# Mutating a nanobody against the phosphocarrier protein HPr

The target was HPr from Eubacteriales: MTEREIQFSNMEEILQFCSICKKMDADIDVKNGKKWIDGKSLLGLMSLDMGDRLKLVVHGEDEESVDRYFGSFLRKNQS

The starting binder was a 120-residue nanobody: EVQLVESGGGLVQAGGSLRLSCAASGFSIIDSLLYWYRQAPGKEREWVAAILDDGETVYADSVKGRFTISRDNSKNTVYLQMNSLKPEDTAVYYCNVTDISDPGNRPSYWGQGTQVTVSS

Predicted structure:
């Protein structure tokens, strides 16, 4: 299980994120406080507020793959 | 060489319809996210619609119910059917293709744009 802090700045990032998740066999969740959202659910992801600090939770992928696929969504300048 | 060519723009009266096309060459759109954007005079380019590689569609609120994005993989082309057009839809419309066959490397391509003008 790999966790990372992510953020979406616009609709394009949400769409790309969702499509990446759908191409993976891994279980992927996005946490917004107490709310768990399936990373493969476009409607679920669109319910998120822009600029919120989110937690990416990936099951069954190594940290290098997670960082390669999702690096553009990770918090900048602190990773 | 990758090319995107938009067509189907023009002048139409309010309430009318247009169908925009964006034909891709030099690569296959099968594993791509397909978008339409528009830019009105003096405004920033705004997203209008998207169709994901699995066929799921999403629309900006301002066009939902009036516009339909679709793809024809056999023709390597994305479409935007625009119905019930309003003067506020007047803009240059651009297609964008983002290749996600390798999720770690997502190159993106833009067309040259096609003008849509809606008169009242």
């Amino acid at each position: 299980m790999t966790e990372r802090e992510i953020q979406f700045s616009n609709m394009e990032e949400i769409l790309q994120f969702c499509s990446i998740c759908k191409k993976m066999d891994a279980d992927i969740d996005v946490k917004n406080g107490k709310k768990w959202i399936d990373g493969k659910s476009l409607l679920g992801l669109m319910s998120l507020d822009m600029g919120d600090r989110l937690k990416l939770v990936v099951h069954g992928e190594d940290e290098e793959s997670v960082d390669r696929y999702f690096g553009s969504f990770l918090r900048k300048n602190q990773s | 060489e990758v090319q995107l060519v938009e067509s189907g723009g023009g002048l139409v009266q309010a309430g009318g319809s247009l169908r925009l096309s964006c034909a891709a060459s030099g690569f296959s759109i099968i594993d791509s996210l397909l978008y339409w954007y528009r830019q009105a005079p003096g405004k920033e380019r705004e997203w209008v619609a998207a169709i994901l590689d699995d066929g799921e569609t999403v629309y900006a609120d301002s066009v939902k119910g009036r516009f339909t994005i679709s793809r024809d993989n056999s023709k390597n082309t994305v479409y935007l059917q625009m119905n019930s057009l309003k003067p506020e839809d007047t803009a240059v419309y651009y297609c964008n293709v983002t290749d996600i066959s390798d999720p770690g490397n997502r190159p993106s391509y833009w067309g040259q744009g096609t003008q849509v003008t809606v008169s009242s």

The site lay mainly on the target's helix from Met11 to Lys23, flanked by Leu42 and Met46 on one side and Arg68, Tyr69 and Ser72 on the other. The nanobody met it with its three binding loops, CDR1 to CDR3, and framework residues Tyr37 and Trp47. Numbering is sequential along each chain, with no antibody scheme applied.

Every structure, and every verdict on binding, came from computation rather than measurement. Each trial mutated the best nanobody so far, called the parent sequence.

1. Asp53Ser, in CDR2, came out ahead in the prediction and entered the parent sequence. The aspartate had only grazed target Ser19 and Lys23, and serine made no lasting contact. The binder's neighboring Leu52 shifted from target Leu15 to Leu42. Removing a charge that had no firm partner may have let the loop settle better.

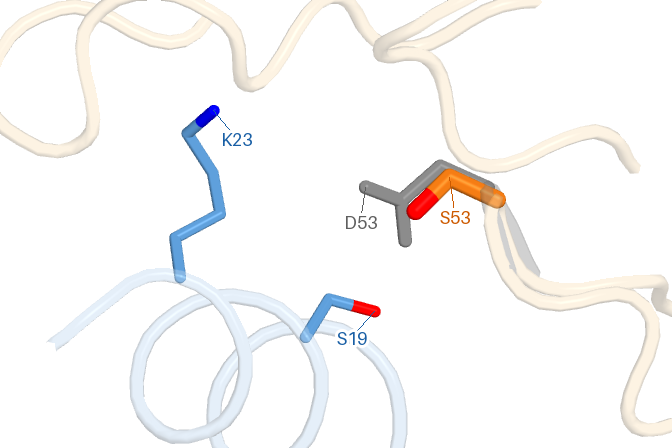
Asp53Ser near target Ser19 and Lys23, with the old side chain gray, the new one orange and target residues blue. Dashes in these pictures mark polar contacts in a single prediction; some don't hold up in repeat predictions, and the text doesn't count them.

2. Glu56Asp, also in CDR2, made no real difference in silico and was set aside. The shorter acid kept the salt bridge to target Lys22 but no longer reached Leu42. Fresh packing elsewhere, on target Cys18 and Ile20, may have compensated.

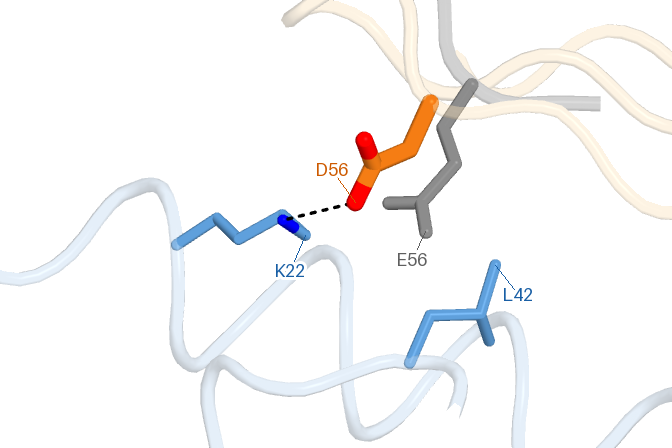
Glu56Asp with target Lys22 and Leu42.

3. Asp102Phe, in CDR3, was predicted to bind more weakly. The salt bridge to target Arg68 disappeared, and the ring found no stable partner. Next door, the binder's Pro103 left target Ile20 and Lys23 for Arg68, suggesting that the loop had slipped.

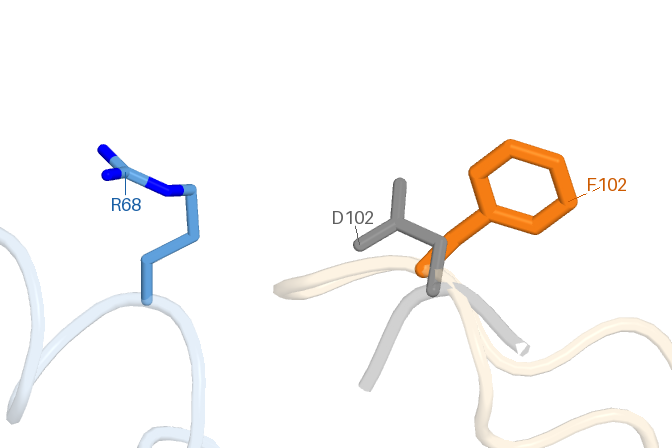
Asp102Phe with target Arg68.

4. Asp102Pro, at the same position, also underperformed in silico. Again the bridge to target Arg68 vanished and the binder's Pro103 moved off Ile20 and Lys23. Since very different side chains caused the same shift, aspartate probably helped position the loop.

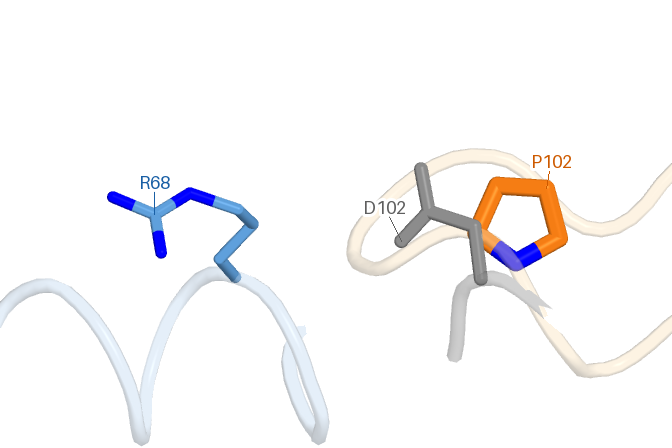
Asp102Pro with target Arg68.

5. Leu52Asp, in CDR2, was expected to hurt binding. Leucine had rested against target Lys22 and Leu42, whereas aspartate formed a salt bridge with Lys22 and lay against Leu15. The binder's Asp54 and Glu56 already served that lysine, so another acid probably added too little to pay for placing a charge on a greasy surface.

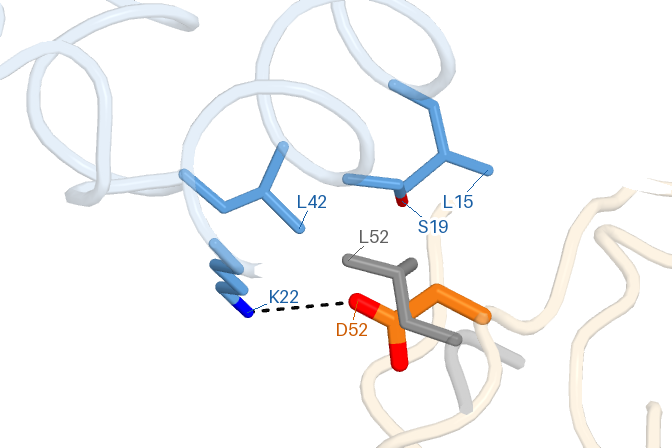
Leu52Asp with target Leu15, Ser19, Lys22 and Leu42.

6. Ile100Gln and Arg106Phe, made together in CDR3, came out behind in the prediction. Glutamine replaced packing on target Ser19 and Lys23 with hydrogen bonds to both, the latter through backbone. Phenylalanine kept arginine's contact with target Ile20 but could not reproduce its hydrogen bonds to Ser72 and the Tyr69 backbone. The binder's Asp102 also lost target Arg68, and Pro103 lost Ile20. This trial alone could not apportion the blame.

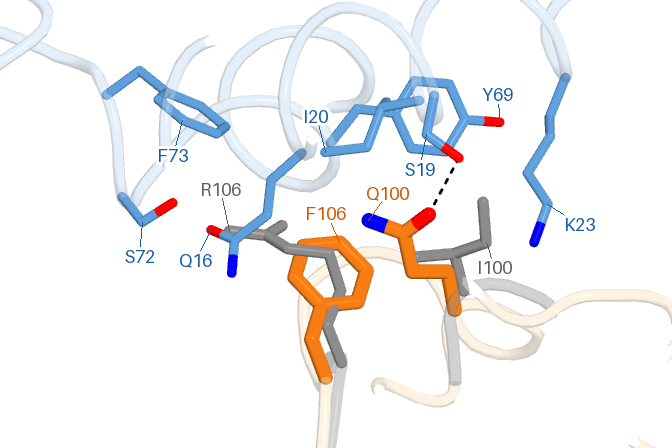
Ile100Gln and Arg106Phe with target Gln16, Ser19, Ile20, Lys23, Tyr69 and Ser72.

7. Ala50Asn in CDR2, combined with Asp102Thr in CDR3, underperformed badly in silico. In the parent sequence, alanine had just brushed target Leu15 and aspartate had paired with Arg68. The variant could not be placed reliably on the target, so its contacts offered no explanation, and either mutation could have been responsible.

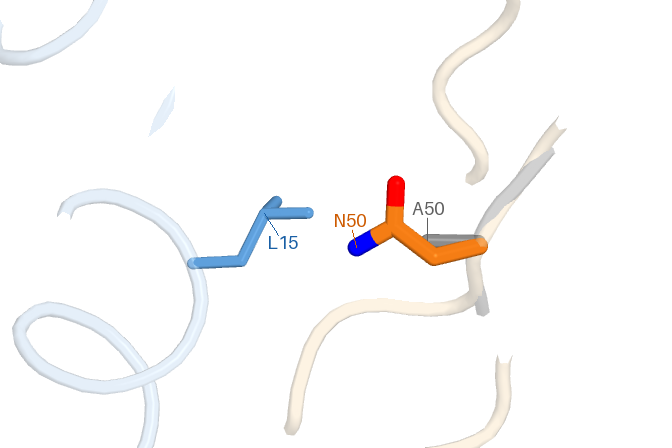
Ala50Asn near target Leu15, with the variant laid onto the parent sequence's pose.

8. Ser101Gly, in CDR3, left predicted binding about where it was and was not kept. Both residues only skimmed target Lys23, so the serine side chain seemed to contribute little.

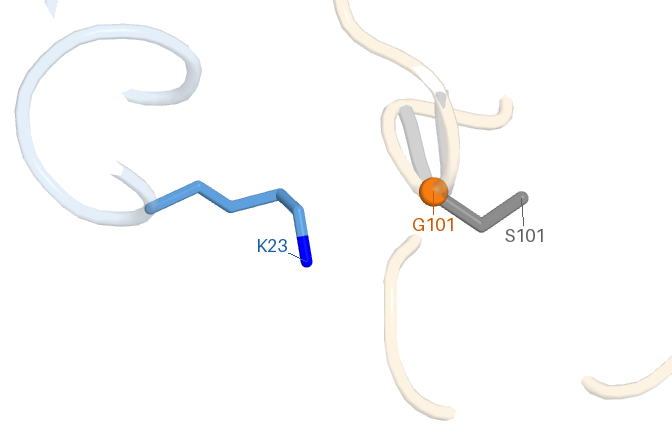
Ser101Gly with target Lys23.

9. Arg106Pro, in CDR3, came out level with the parent sequence in the prediction and was not adopted. Proline scarcely reached target Gln16 and gave up arginine's contacts with Ile20, Tyr69 and Ser72. The binder's Asp102 lost its salt bridge too, although Ile100 gained packing on target Ile20. The contacts did not fully explain this tolerance, but those polar links appeared dispensable.

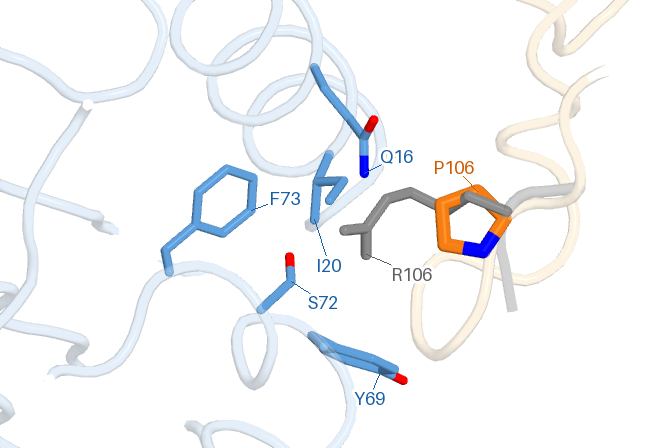
Arg106Pro with target Gln16, Ile20, Tyr69, Ser72 and Phe73.

10. With Leu52Trp, in CDR2, the nanobody was predicted to bind much more weakly. Tryptophan retained target Lys22 and Leu42, added Leu15 and Ser19, and hydrogen-bonded to the serine. However, the binder's Tyr35 lost its packing on target Glu12, and Glu56 came off Leu42. The rigid ring may have wedged its neighbors away.

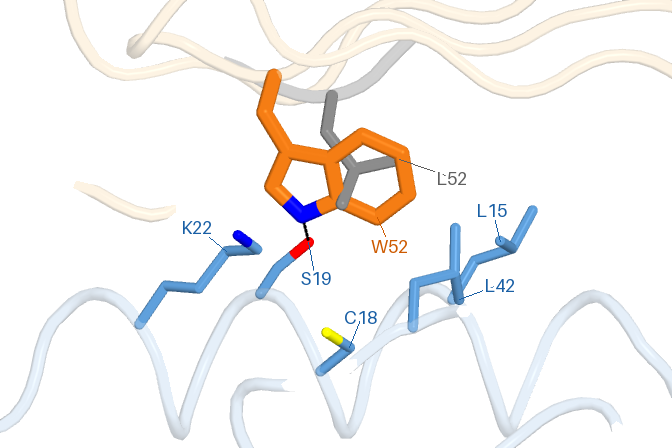
Leu52Trp with target Leu15, Cys18, Ser19, Lys22 and Leu42.

11. Glu56Gln, in CDR2, was predicted to be neutral, so glutamate stayed. The amide still lay against target Leu42 and reached Lys22 with a hydrogen bond in place of the salt bridge. A polar partner for the lysine seemed sufficient here, perhaps because the binder's Asp54 still supplied a charge.

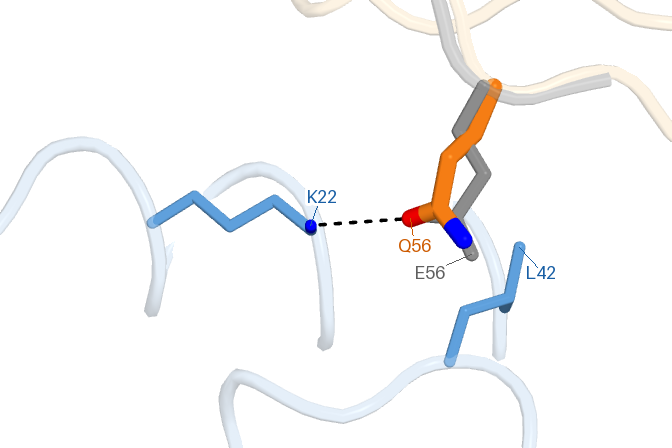
Glu56Gln with target Lys22 and Leu42.

12. Arg106Phe, this time alone in CDR3, came out behind in the prediction. The ring touched target Ile20 but lacked the hydrogen bonds to Tyr69 and Ser72, and the bridge to Arg68 broke. Proline had shed those links harmlessly, so a likelier cause was displacement of the binder's Pro103. It lost both target Ile20 and Lys23 here, but had held on to Ile20 in trial 9.

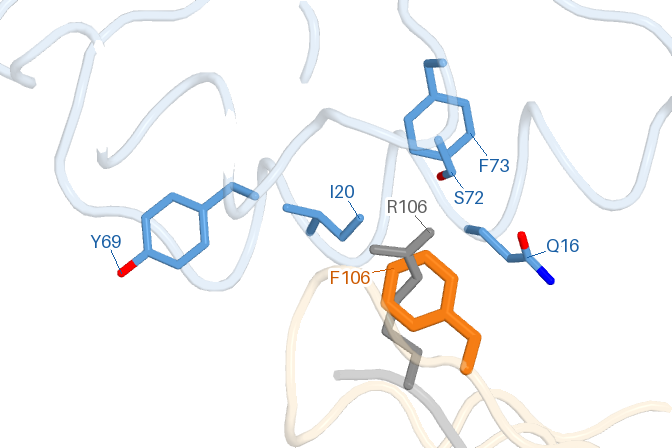
Arg106Phe with target Gln16, Ile20, Tyr69, Ser72 and Phe73.

13. Leu52Met, in CDR2, performed about as well as the parent sequence in silico and was not retained. Methionine kept target Lys22 and Leu42 and spread onto Leu15, Cys18 and Ser19. Unlike tryptophan, its flexible chain cost the neighbors no contacts, yet the wider reach brought no clear benefit.

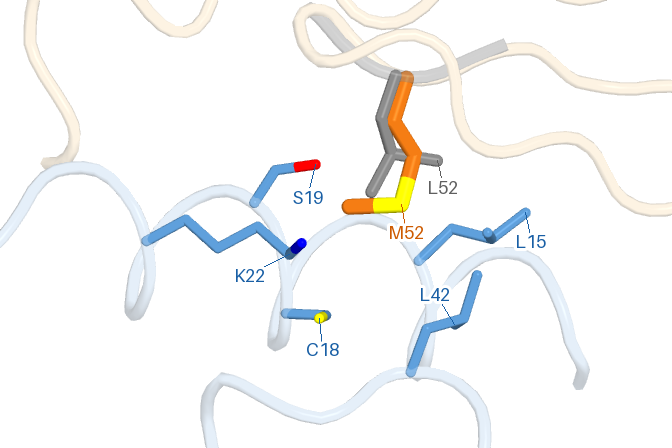
Leu52Met with target Leu15, Cys18, Ser19, Lys22 and Leu42.

14. Ile100Phe, in CDR3, was predicted to bind more tightly and was carried forward. Isoleucine had touched target Ser19 and Lys23, while phenylalanine lay across Gln16, Ser19 and Ile20. These residues span a turn of the helix, and the flat ring probably covered that surface better, including the hydrophobic Ile20.

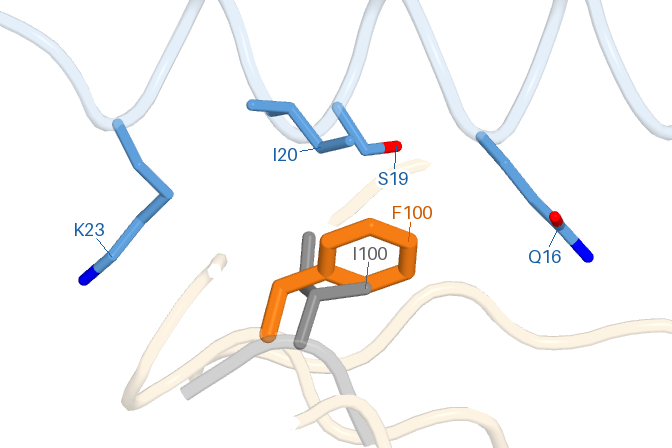
Ile100Phe with target Gln16, Ser19, Ile20 and Lys23.

15. Tyr35Trp in CDR1 and Pro103Leu in CDR3 together outperformed the parent sequence in silico, and both were kept. Their target partners were unchanged: Glu12 and Leu15 for tryptophan, and Ile20, Lys23 and Tyr69 for leucine. The binder's Leu52 regained target Leu15, while the Arg68 salt bridge and Ser72 hydrogen bond were lost. Larger nonpolar side chains may have filled the same spaces more snugly, but neither mutation was tested alone.

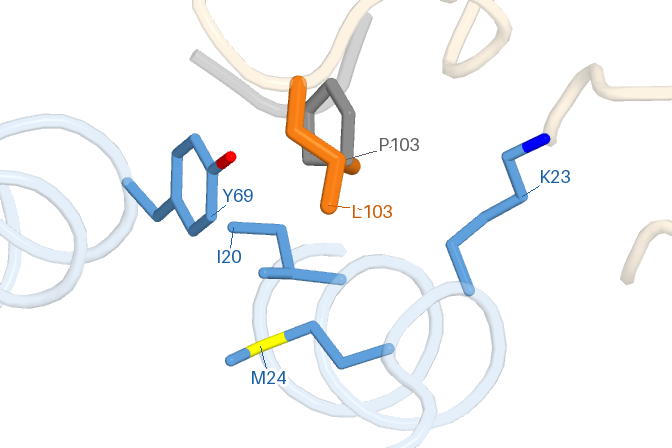
Pro103Leu with target Ile20, Lys23, Met24 and Tyr69.

16. Leu33Trp, in CDR1, came out far behind in the prediction. Tryptophan touched target Leu15 and Gln16, just as leucine had. Meanwhile the binder's Asp31 lost packing on target Lys23, and Leu52 lost Leu15 and Cys18. The added bulk probably held the surrounding residues off the helix.

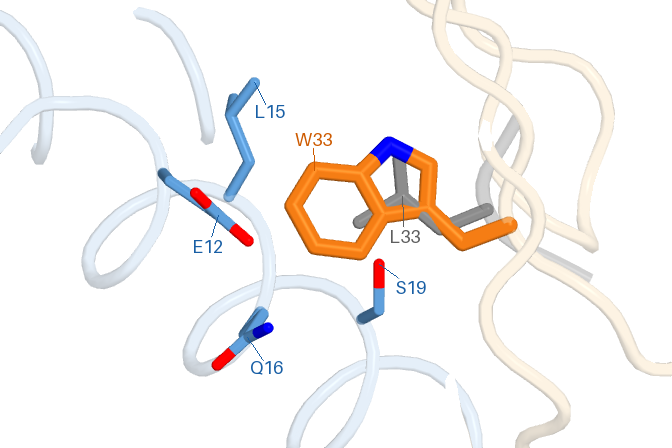
Leu33Trp with target Glu12, Leu15, Gln16 and Ser19.

The best design carried Tyr35Trp, Asp53Ser, Ile100Phe and Pro103Leu. It came out far ahead of the starting nanobody in the prediction, with a confidently modelled interface.

Its sequence was: EVQLVESGGGLVQAGGSLRLSCAASGFSIIDSLLWWYRQAPGKEREWVAAILSDGETVYADSVKGRFTISRDNSKNTVYLQMNSLKPEDTAVYYCNVTDFSDLGNRPSYWGQGTQVTVSS

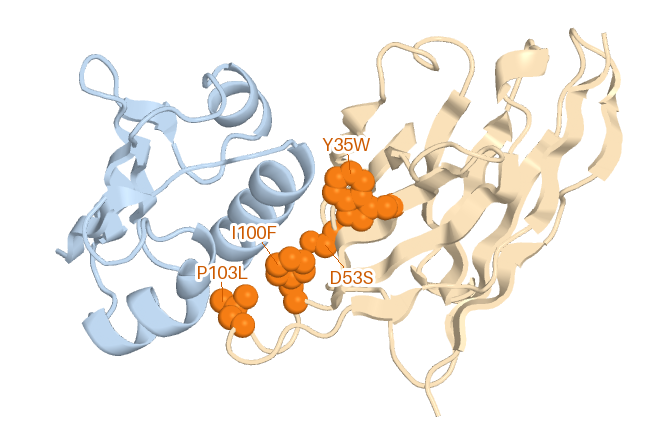
The final complex, with the target pale blue, the binder pale orange and side chains that differ from the start as orange spheres.

Against this target, the predictions favored well-fitted hydrophobic cover along the main helix. On one side, the binder's Phe100 and Leu103 covered target Ile20 and its surroundings. On the other, Leu33, Trp35, Leu52 and Val58 gathered around target Leu15, with framework Trp47 on Met11 and Tyr37 hydrogen-bonded to Glu12. Binder position 52 suited leucine or methionine, and position 53 preferred serine to aspartate.

The target's lysines had polar partners: binder Asp31 for Lys23, and Asp54 and Glu56 for Lys22, with aspartate or glutamine also acceptable at 56. Aspartate remained the safest choice at binder position 102, although its salt bridge was not essential. The predictions argued against tryptophan at binder positions 33 and 52, an acid at 52, phenylalanine at 106, and phenylalanine or proline at 102. Larger side chains were favored only where the neighboring residues could keep their packing on the helix.